# A helical minibinder at the surface of gluconokinase

On bacterial gluconokinase, the binder covers a patch made of a short loop with adjacent prolines and the helical segments around it. The patch combines aromatic and small nonpolar side chains with a cluster of aspartates and other charged groups. The 65-residue minibinder meets this surface with its first and second helices.

Target sequence: MSVVRWVVMGVSGCGKSTVGQALATRLQVAFVEGDQFHPPANVAKMSAGLPLDDDDRAGWLLALQAELRRAAEEGVGLVVSCSSLKRRYRDLLRAGDPALRFAHLDGPRELIAARMQARHDHYMPPSLLDSQFRDLEPLQADEAGVTLSITVAPEQLVARILGDE

Starting binder sequence: SEEEANEAIRQFIEHLAAMYKRTGSVEILRAYHKAIHKWIRAQYGEEAAEKLRREFEEFVRRVQQ

Backbone model:
Amino acid sequence: MSVVRWVVMGVSGCGKSTVGQALATRLQVAFVEGDQFHPPANVAKMSAGLPLDDDDRAGWLLALQAELRRAAEEGVGLVVSCSSLKRRYRDLLRAGDPALRFAHLDGPRELIAARMQARHDHYMPPSLLDSQFRDLEPLQADEAGVTLSITVAPEQLVARILGDE
Amino acid sequence: SEEEANEAIRQFIEHLAAMYKRTGSVEILRAYHKAIHKWIRAQYGEEAAEKLRREFEEFVRRVQQ
Repeated sequence: MSVVRWVVMGVSGCGKSTVGQALATRLQVAFVEGDQFHPPANVAKMSAGLPLDDDDRAGWLLALQAELRRAAEEGVGLVVSCSSLKRRYRDLLRAGDPALRFAHLDGPRELIAARMQARHDHYMPPSLLDSQFRDLEPLQADEAGVTLSITVAPEQLVARILGDE
Repeated sequence: SEEEANEAIRQFIEHLAAMYKRTGSVEILRAYHKAIHKWIRAQYGEEAAEKLRREFEEFVRRVQQ
């Protein structure tokens, strides 16, 4: 109970890696960038603006589940960045760690699109971002976690995840 | 081209090897192969996808020895 594992979730461009790294630093636990587990085919597909299907995600999600399971079995904390847009993806991850919590970084499509466009180096076509919002199933009341608006700074988001408010 | 397909296959077998080293799970590798097989088939055709499948099966055989 004193050791926690978090998935920082949300659509592309919501700040999962920034908030996830900061959260892991504050908790003094490892951070896993979930996108590093995508095979080259998935990276190529997303770079071309095409959405992934469930077959594309299966290996990726199972590998992240294995990371969470290992941390839970070892009794250590972990923060993972992973979009986790649908409940069934979150259920799959939670099967590896029943105590897993999710932090959903929530924001309006136009804010996220504007932030992505300003970066220039990883611009996502509007159709791919649209498909992610279409896929998004918000955290349900029976799911352990918190939904937070990205209109506040990452430092404040981390404080809210930790319950410092 | 056949050379591009062979390079893509080699790259993906390397990715599978890295994931096996990390996870120890053939089941996870089968899930990765399914996605990679679909992509190789779409990009390079049926023969390249079958070559990938054969190389995948040989890789699994070796790690299970």

All structures and changes in affinity described here are computed, and only experiment could confirm them. Each variant is made from, and compared with, the best design so far, called the incumbent.

## The charged groups and the alanine patch

The binder substitution R22H decreases predicted affinity. In helix 1, R22 lies against target F37, forms a salt bridge with target E67 and makes a backbone hydrogen bond to target R70. Histidine keeps these partners but meets E67 through a hydrogen bond instead. The shorter, mostly neutral ring may suit this site less well than a long cation, and the starting design is retained.

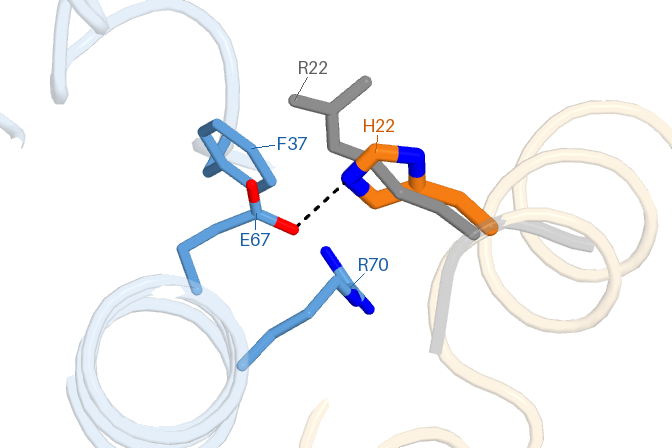
R22H beside target F37, E67 and R70, with the old side chain in gray, the new one in orange and target residues in blue. Here and below, any dashes link polar atoms that lie close in one sampled model; a bond that most other predictions lack is treated as absent in the text.

With K38Y, in helix 2, predicted affinity decreases sharply. The lysine forms salt bridges with target D53, D55 and D56, whereas the tyrosine variant cannot be placed reliably on the target. A bulky, neutral ring is probably a poor replacement for a positive charge facing clustered carboxylates.

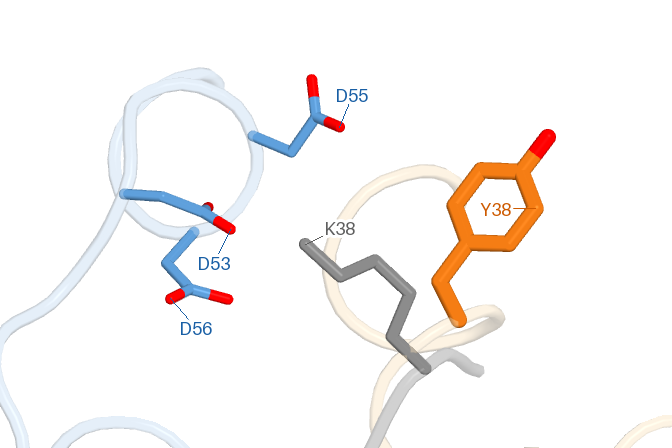
K38Y with target D53, D55 and D56.

W39D also brings a large decrease in predicted affinity. The tryptophan, in helix 2, rests on target A41 and A44, and with aspartate no dependable binding arrangement emerges. The likely costs are the loss of nonpolar cover for these alanines and the arrival of a negative charge in the vicinity of target D56.

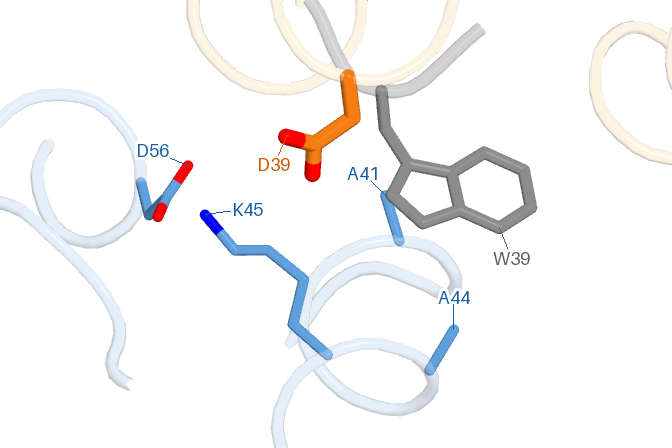
W39D with target A41, A44, K45 and D56.

At the same position, W39F increases predicted affinity and becomes the incumbent. Phenylalanine covers target A41 and A44 as tryptophan does, so the contacts do not explain the gain, although the smaller ring may fit more easily. Binder R22 also comes close to the like-charged target R70 in this model. Taken together, the variants at position 39 suggest a preference for a nonpolar ring.

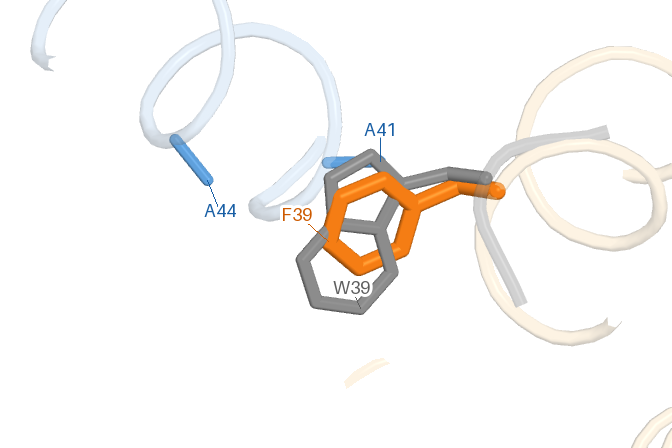
W39F with target A41 and A44.

## The face of helix 2 and the surroundings of target F37

A35R greatly decreases predicted affinity. The binder's alanine only grazes target D55 and D56, and the arginine variant has no trustworthy placement. Although the neighbouring aspartates would complement its charge, there is probably too little room for so long a side chain where helix 2 approaches the target.

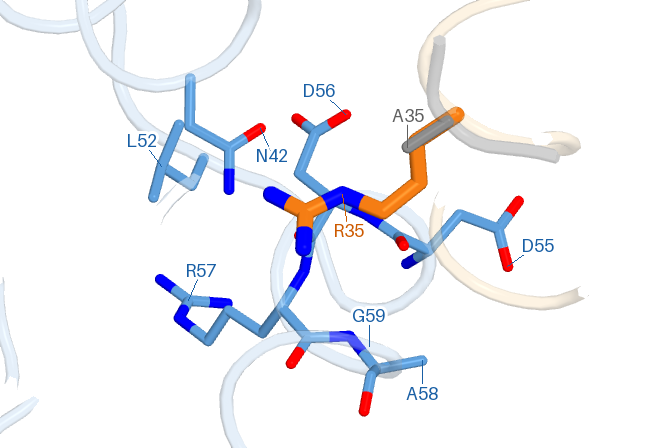
A35R, laid onto the earlier design's pose, with nearby target residues including N42, L52, D55 and D56.

Made together in helix 1, H15N and R22K cause a steep decrease in predicted affinity. In the incumbent, H15 lies against target P39 and P40, while R22 engages target F37, E67 and R70. The variant's position on the target is uncertain. Asparagine would offer the prolines less surface than a ring does, but this comparison cannot separate the two substitutions.

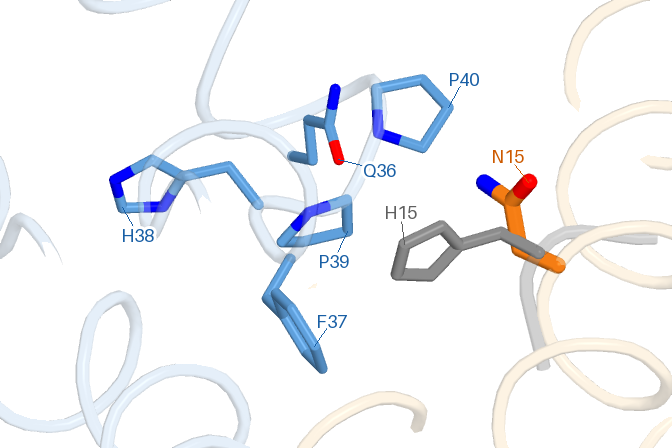
H15N, laid onto the earlier design's pose, with target Q36, F37, H38, P39 and P40.

Predicted affinity decreases markedly with A31S. Both alanine and serine touch target A58 from helix 2, and the only other difference is that binder R22 is no longer near target R70. These contacts leave the size of the effect unexplained. One possibility is that the hydroxyl sheds water on entering a snug nonpolar contact and finds no hydrogen bond in return.

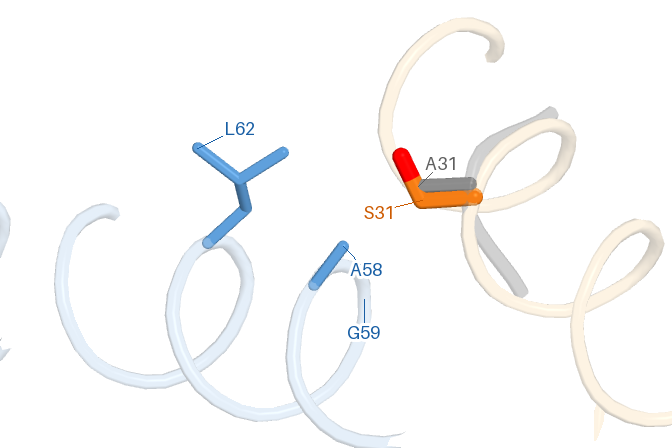
A31S with target A58, G59 and L62.

The charge reversal R22E produces a large decrease in predicted affinity. Arginine pairs with target E67 and leans on target F37, but the glutamate variant yields no credible complex. Repulsion from E67 plausibly outweighs any attraction to target R70. The incumbent still carries W39F alone.

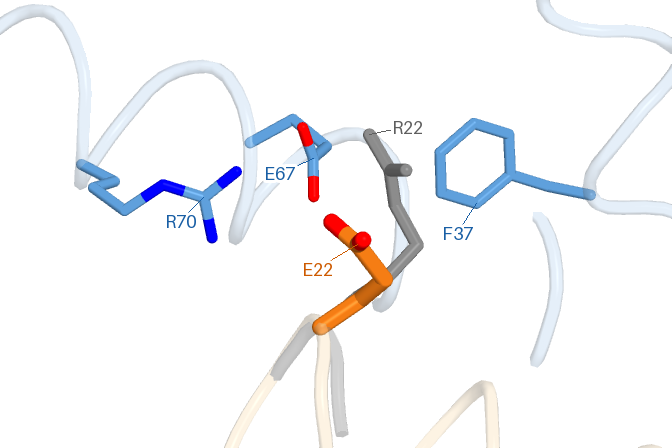
R22E, laid onto the earlier design's pose, with target F37, E67 and R70.

## The proline loop and the flanking salt bridges

I36E, in helix 2, greatly increases predicted affinity and joins W39F in the incumbent. Isoleucine contacts target P39, whereas glutamate lies against target A41, and binder Q11 picks up a contact with target P40. A later model that retains E36 shows it hydrogen bonded to the backbone of A41. The carboxylate may therefore satisfy an exposed backbone amide, which a hydrocarbon side chain cannot do.

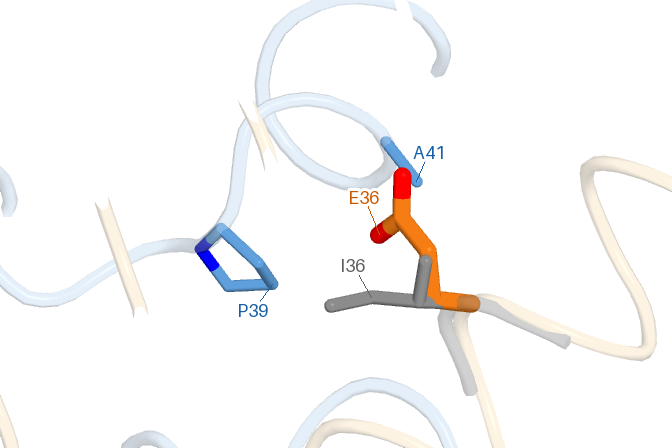
I36E with target P39 and A41.

On its own, R22K leaves predicted affinity essentially unchanged, and arginine is kept. Lysine preserves the contact with target F37 but loses both the salt bridge to target E67 and the proximity to target R70, changes that may offset each other. That salt bridge thus appears dispensable. The result also points toward H15N as the source of the earlier paired loss, although the background now differs by I36E.

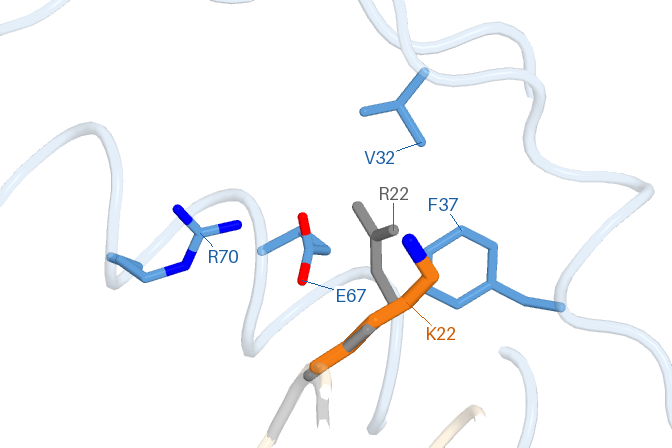
R22K with target V32, F37, E67 and R70.

K34R likewise makes little difference to predicted affinity and is not adopted. The lysine in helix 2 forms a salt bridge with target D55, while arginine finds no stable partner. This bridge seems to contribute little, perhaps because binder K38 already serves the same acidic cluster.

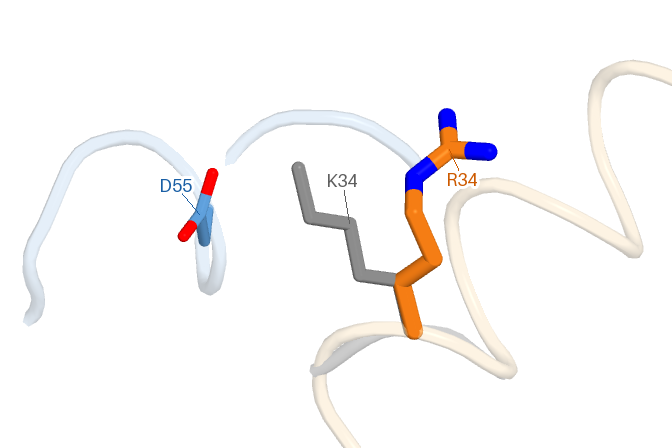
K34R with target D55.

Y32N decreases predicted affinity. From helix 2, the tyrosine reaches across target P39, G59, W60 and A63 and hydrogen bonds to the backbone of target F37 and G59. Asparagine retains only the P39 contact. Binder Q11 also loses target P40, and binder H15 loses target F37; new contacts with target E67 and L62 evidently do not compensate. A small polar residue probably leaves the space between the target's loop and helix underfilled.

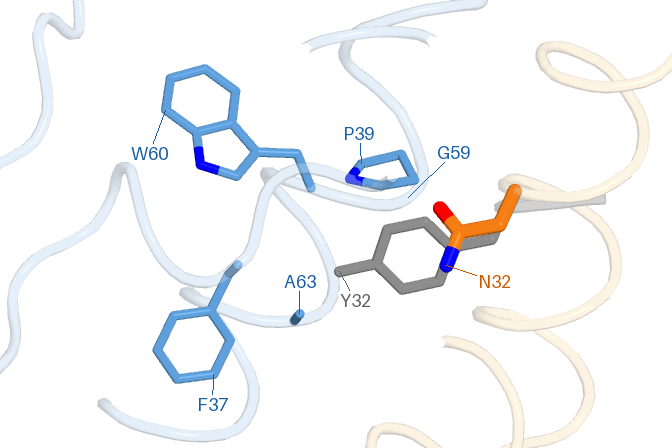
Y32N with target F37, P39, G59, W60 and A63.

Predicted affinity holds steady with Q11M, in helix 1. Glutamine and methionine both lie against target P40, which suggests that this contact is indifferent to the polarity of the side chain's tip. Glutamine stays.

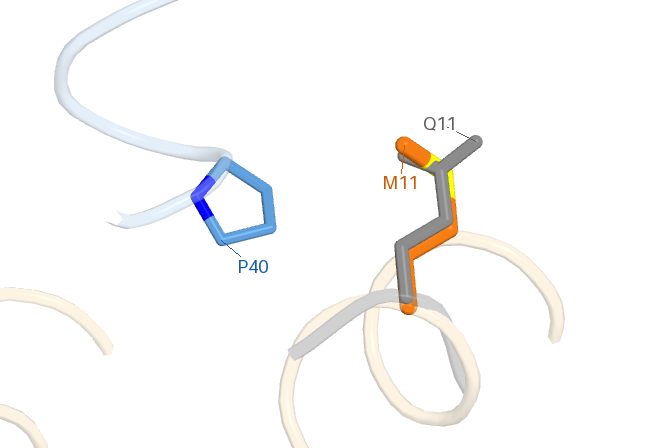
Q11M with target P40.

The neighbouring substitution F12V has no appreciable effect on predicted affinity either. Phenylalanine contacts target P39, while valine merely brushes target P40. Binder E36 gains a contact with P39, possibly making up for the missing ring, as binder Q11 and H15 lose their respective contacts with target P40 and F37. The incumbent is unchanged.

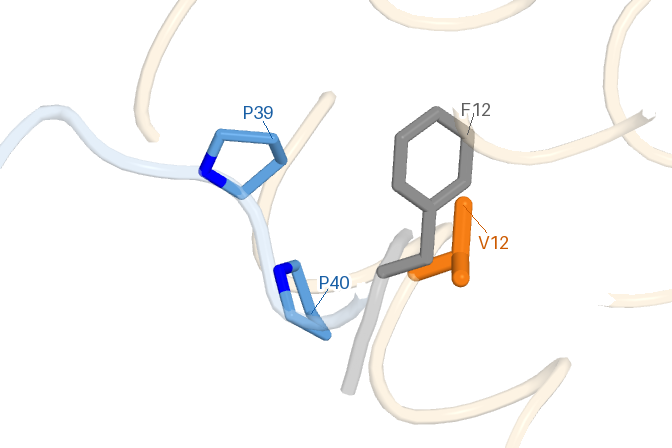
F12V with target P39 and P40.

## The aromatic contacts and the periphery

The combination of H15F and A35G increases predicted affinity, and both substitutions are carried forward. In the incumbent, H15 touches target F37, P39 and P40 and hydrogen bonds to the F37 backbone. Phenylalanine gives up that bond but keeps the packing and extends it to target H38. Glycine, like alanine, only skims target D55 and D56. Elsewhere, binder Q11 loses target P40, and binder T23 loses target A63 and A66. Broader nonpolar coverage of the loop is a plausible cause of the gain, since aromatic rings pair well with prolines, but neither substitution is tested alone.

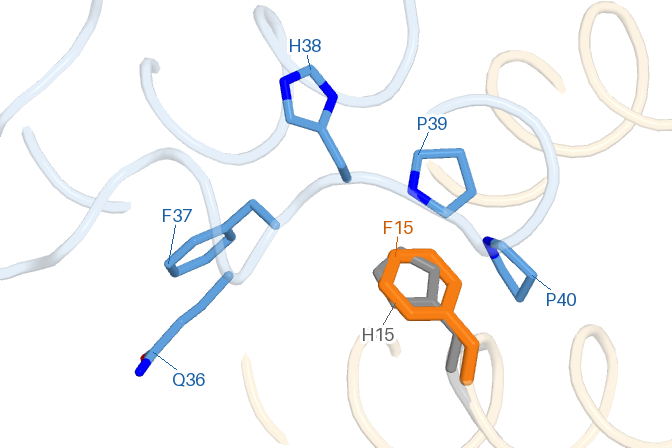
H15F with target Q36, F37, H38, P39 and P40.

When F15L is paired with Y32W, predicted affinity decreases sharply. Of the target stretch from F37 to P40 that phenylalanine covers, leucine reaches only P40. Tryptophan contacts target P39, P40 and G59 and bonds to the G59 backbone, but lacks tyrosine's hold on target W60, A63 and the F37 backbone. Among other shifts, binder M19 comes away from target F37. Thinner loop coverage, an oversized ring at position 32, or both could be responsible.

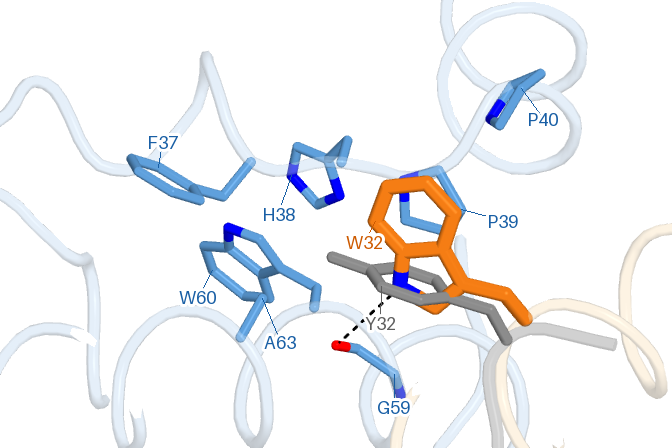
Y32W with target residues including F37, P39, P40, G59, W60 and A63.

K21A leaves predicted affinity about where it was. Neither lysine nor alanine at this helix 1 position makes a lasting contact with the target, consistent with a side chain outside the interface. The incumbent keeps its lysine.

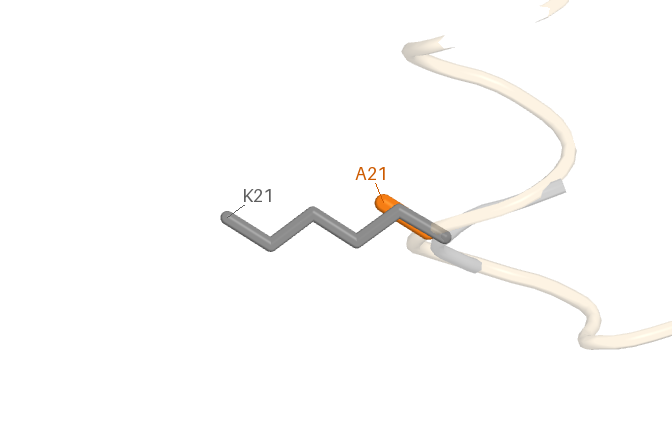
K21A, with no target residue close enough to be drawn.

Q11I together with Y32M gives no clear change in predicted affinity, and neither is retained. Isoleucine settles against target P40, which glutamine only grazes. Methionine keeps target P39 and G59 but gives up target W60, A63 and the hydrogen bond to the F37 backbone, while binder F12 loses P39. A long nonpolar chain may fill this site better than asparagine does, or isoleucine may be masking a loss.

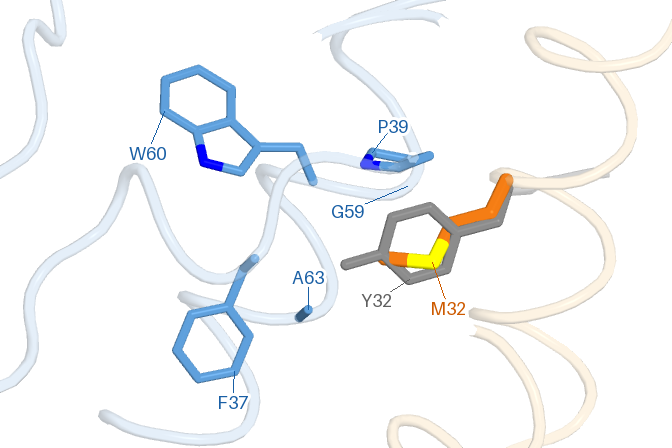
Y32M with target F37, P39, G59, W60 and A63.

With M19Q and L52V, predicted affinity is again much the same, and the incumbent stands. The methionine in helix 1 rests on target F37, whereas glutamine makes only glancing contact with target F37 and A63; binder F12 also loses target P39. Position 52, in helix 3, has no persistent target contact with either side chain. Unless the substitutions offset each other, the methionine contact matters little.

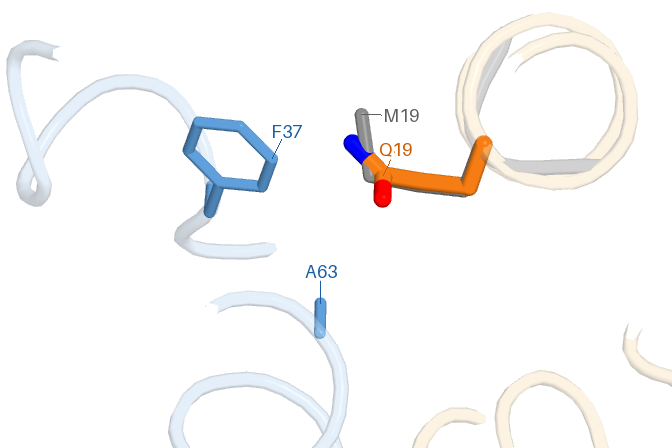
M19Q with target F37 and A63.

## The interface as a whole

The best design carries H15F, A35G, I36E and W39F, and its predicted affinity is greatly increased over that of the starting binder. Its interface is modelled with confidence.

Final binder sequence: SEEEANEAIRQFIEFLAAMYKRTGSVEILRAYHKGEHKFIRAQYGEEAAEKLRREFEEFVRRVQQ

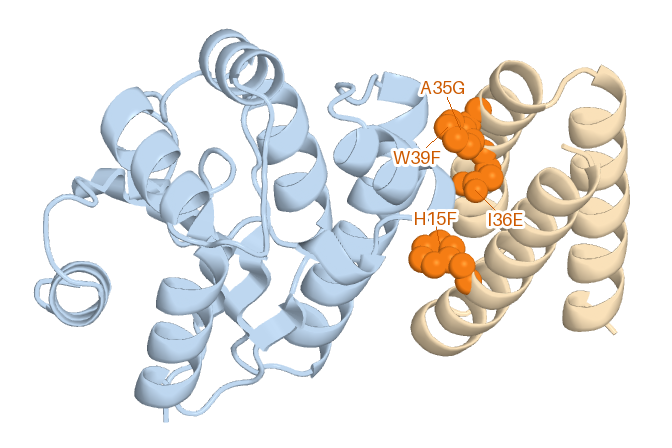
The whole final complex, with the target in pale blue, the binder in pale orange and the side chains that differ from the start as orange spheres.

The predictions favor a binder that surrounds the target's proline loop with substantial, largely nonpolar side chains. Phenylalanine at binder position 15, whose gain is seen only alongside A35G, covers target F37 through P40. Tyrosine at position 32 spans the loop and the adjacent helix, with methionine tolerated in the company of Q11I. At position 39, phenylalanine is preferred to tryptophan and lies over target A41, A44 and K45. Glutamate at position 36, hydrogen bonded to the backbone of target A41, provides the largest predicted gain from a single substitution.

Around this core, the models favor lysine at binder position 38, facing the target's aspartates, and a long cation, either arginine or lysine, at position 22. Small residues suit the close approach of helix 2: alanine at 31 and glycine or alanine at 35. Binder positions 11, 12, 19, 21, 34 and 52 accept the replacements tried, some only tested in pairs. The predictions argue against aspartate at 39, glutamate or histidine at 22, tyrosine at 38, a short polar residue at 32, a hydroxyl at 31 and a long side chain at 35. They also disfavor the pairs H15N with R22K and F15L with Y32W, both of which remove the ring at position 15.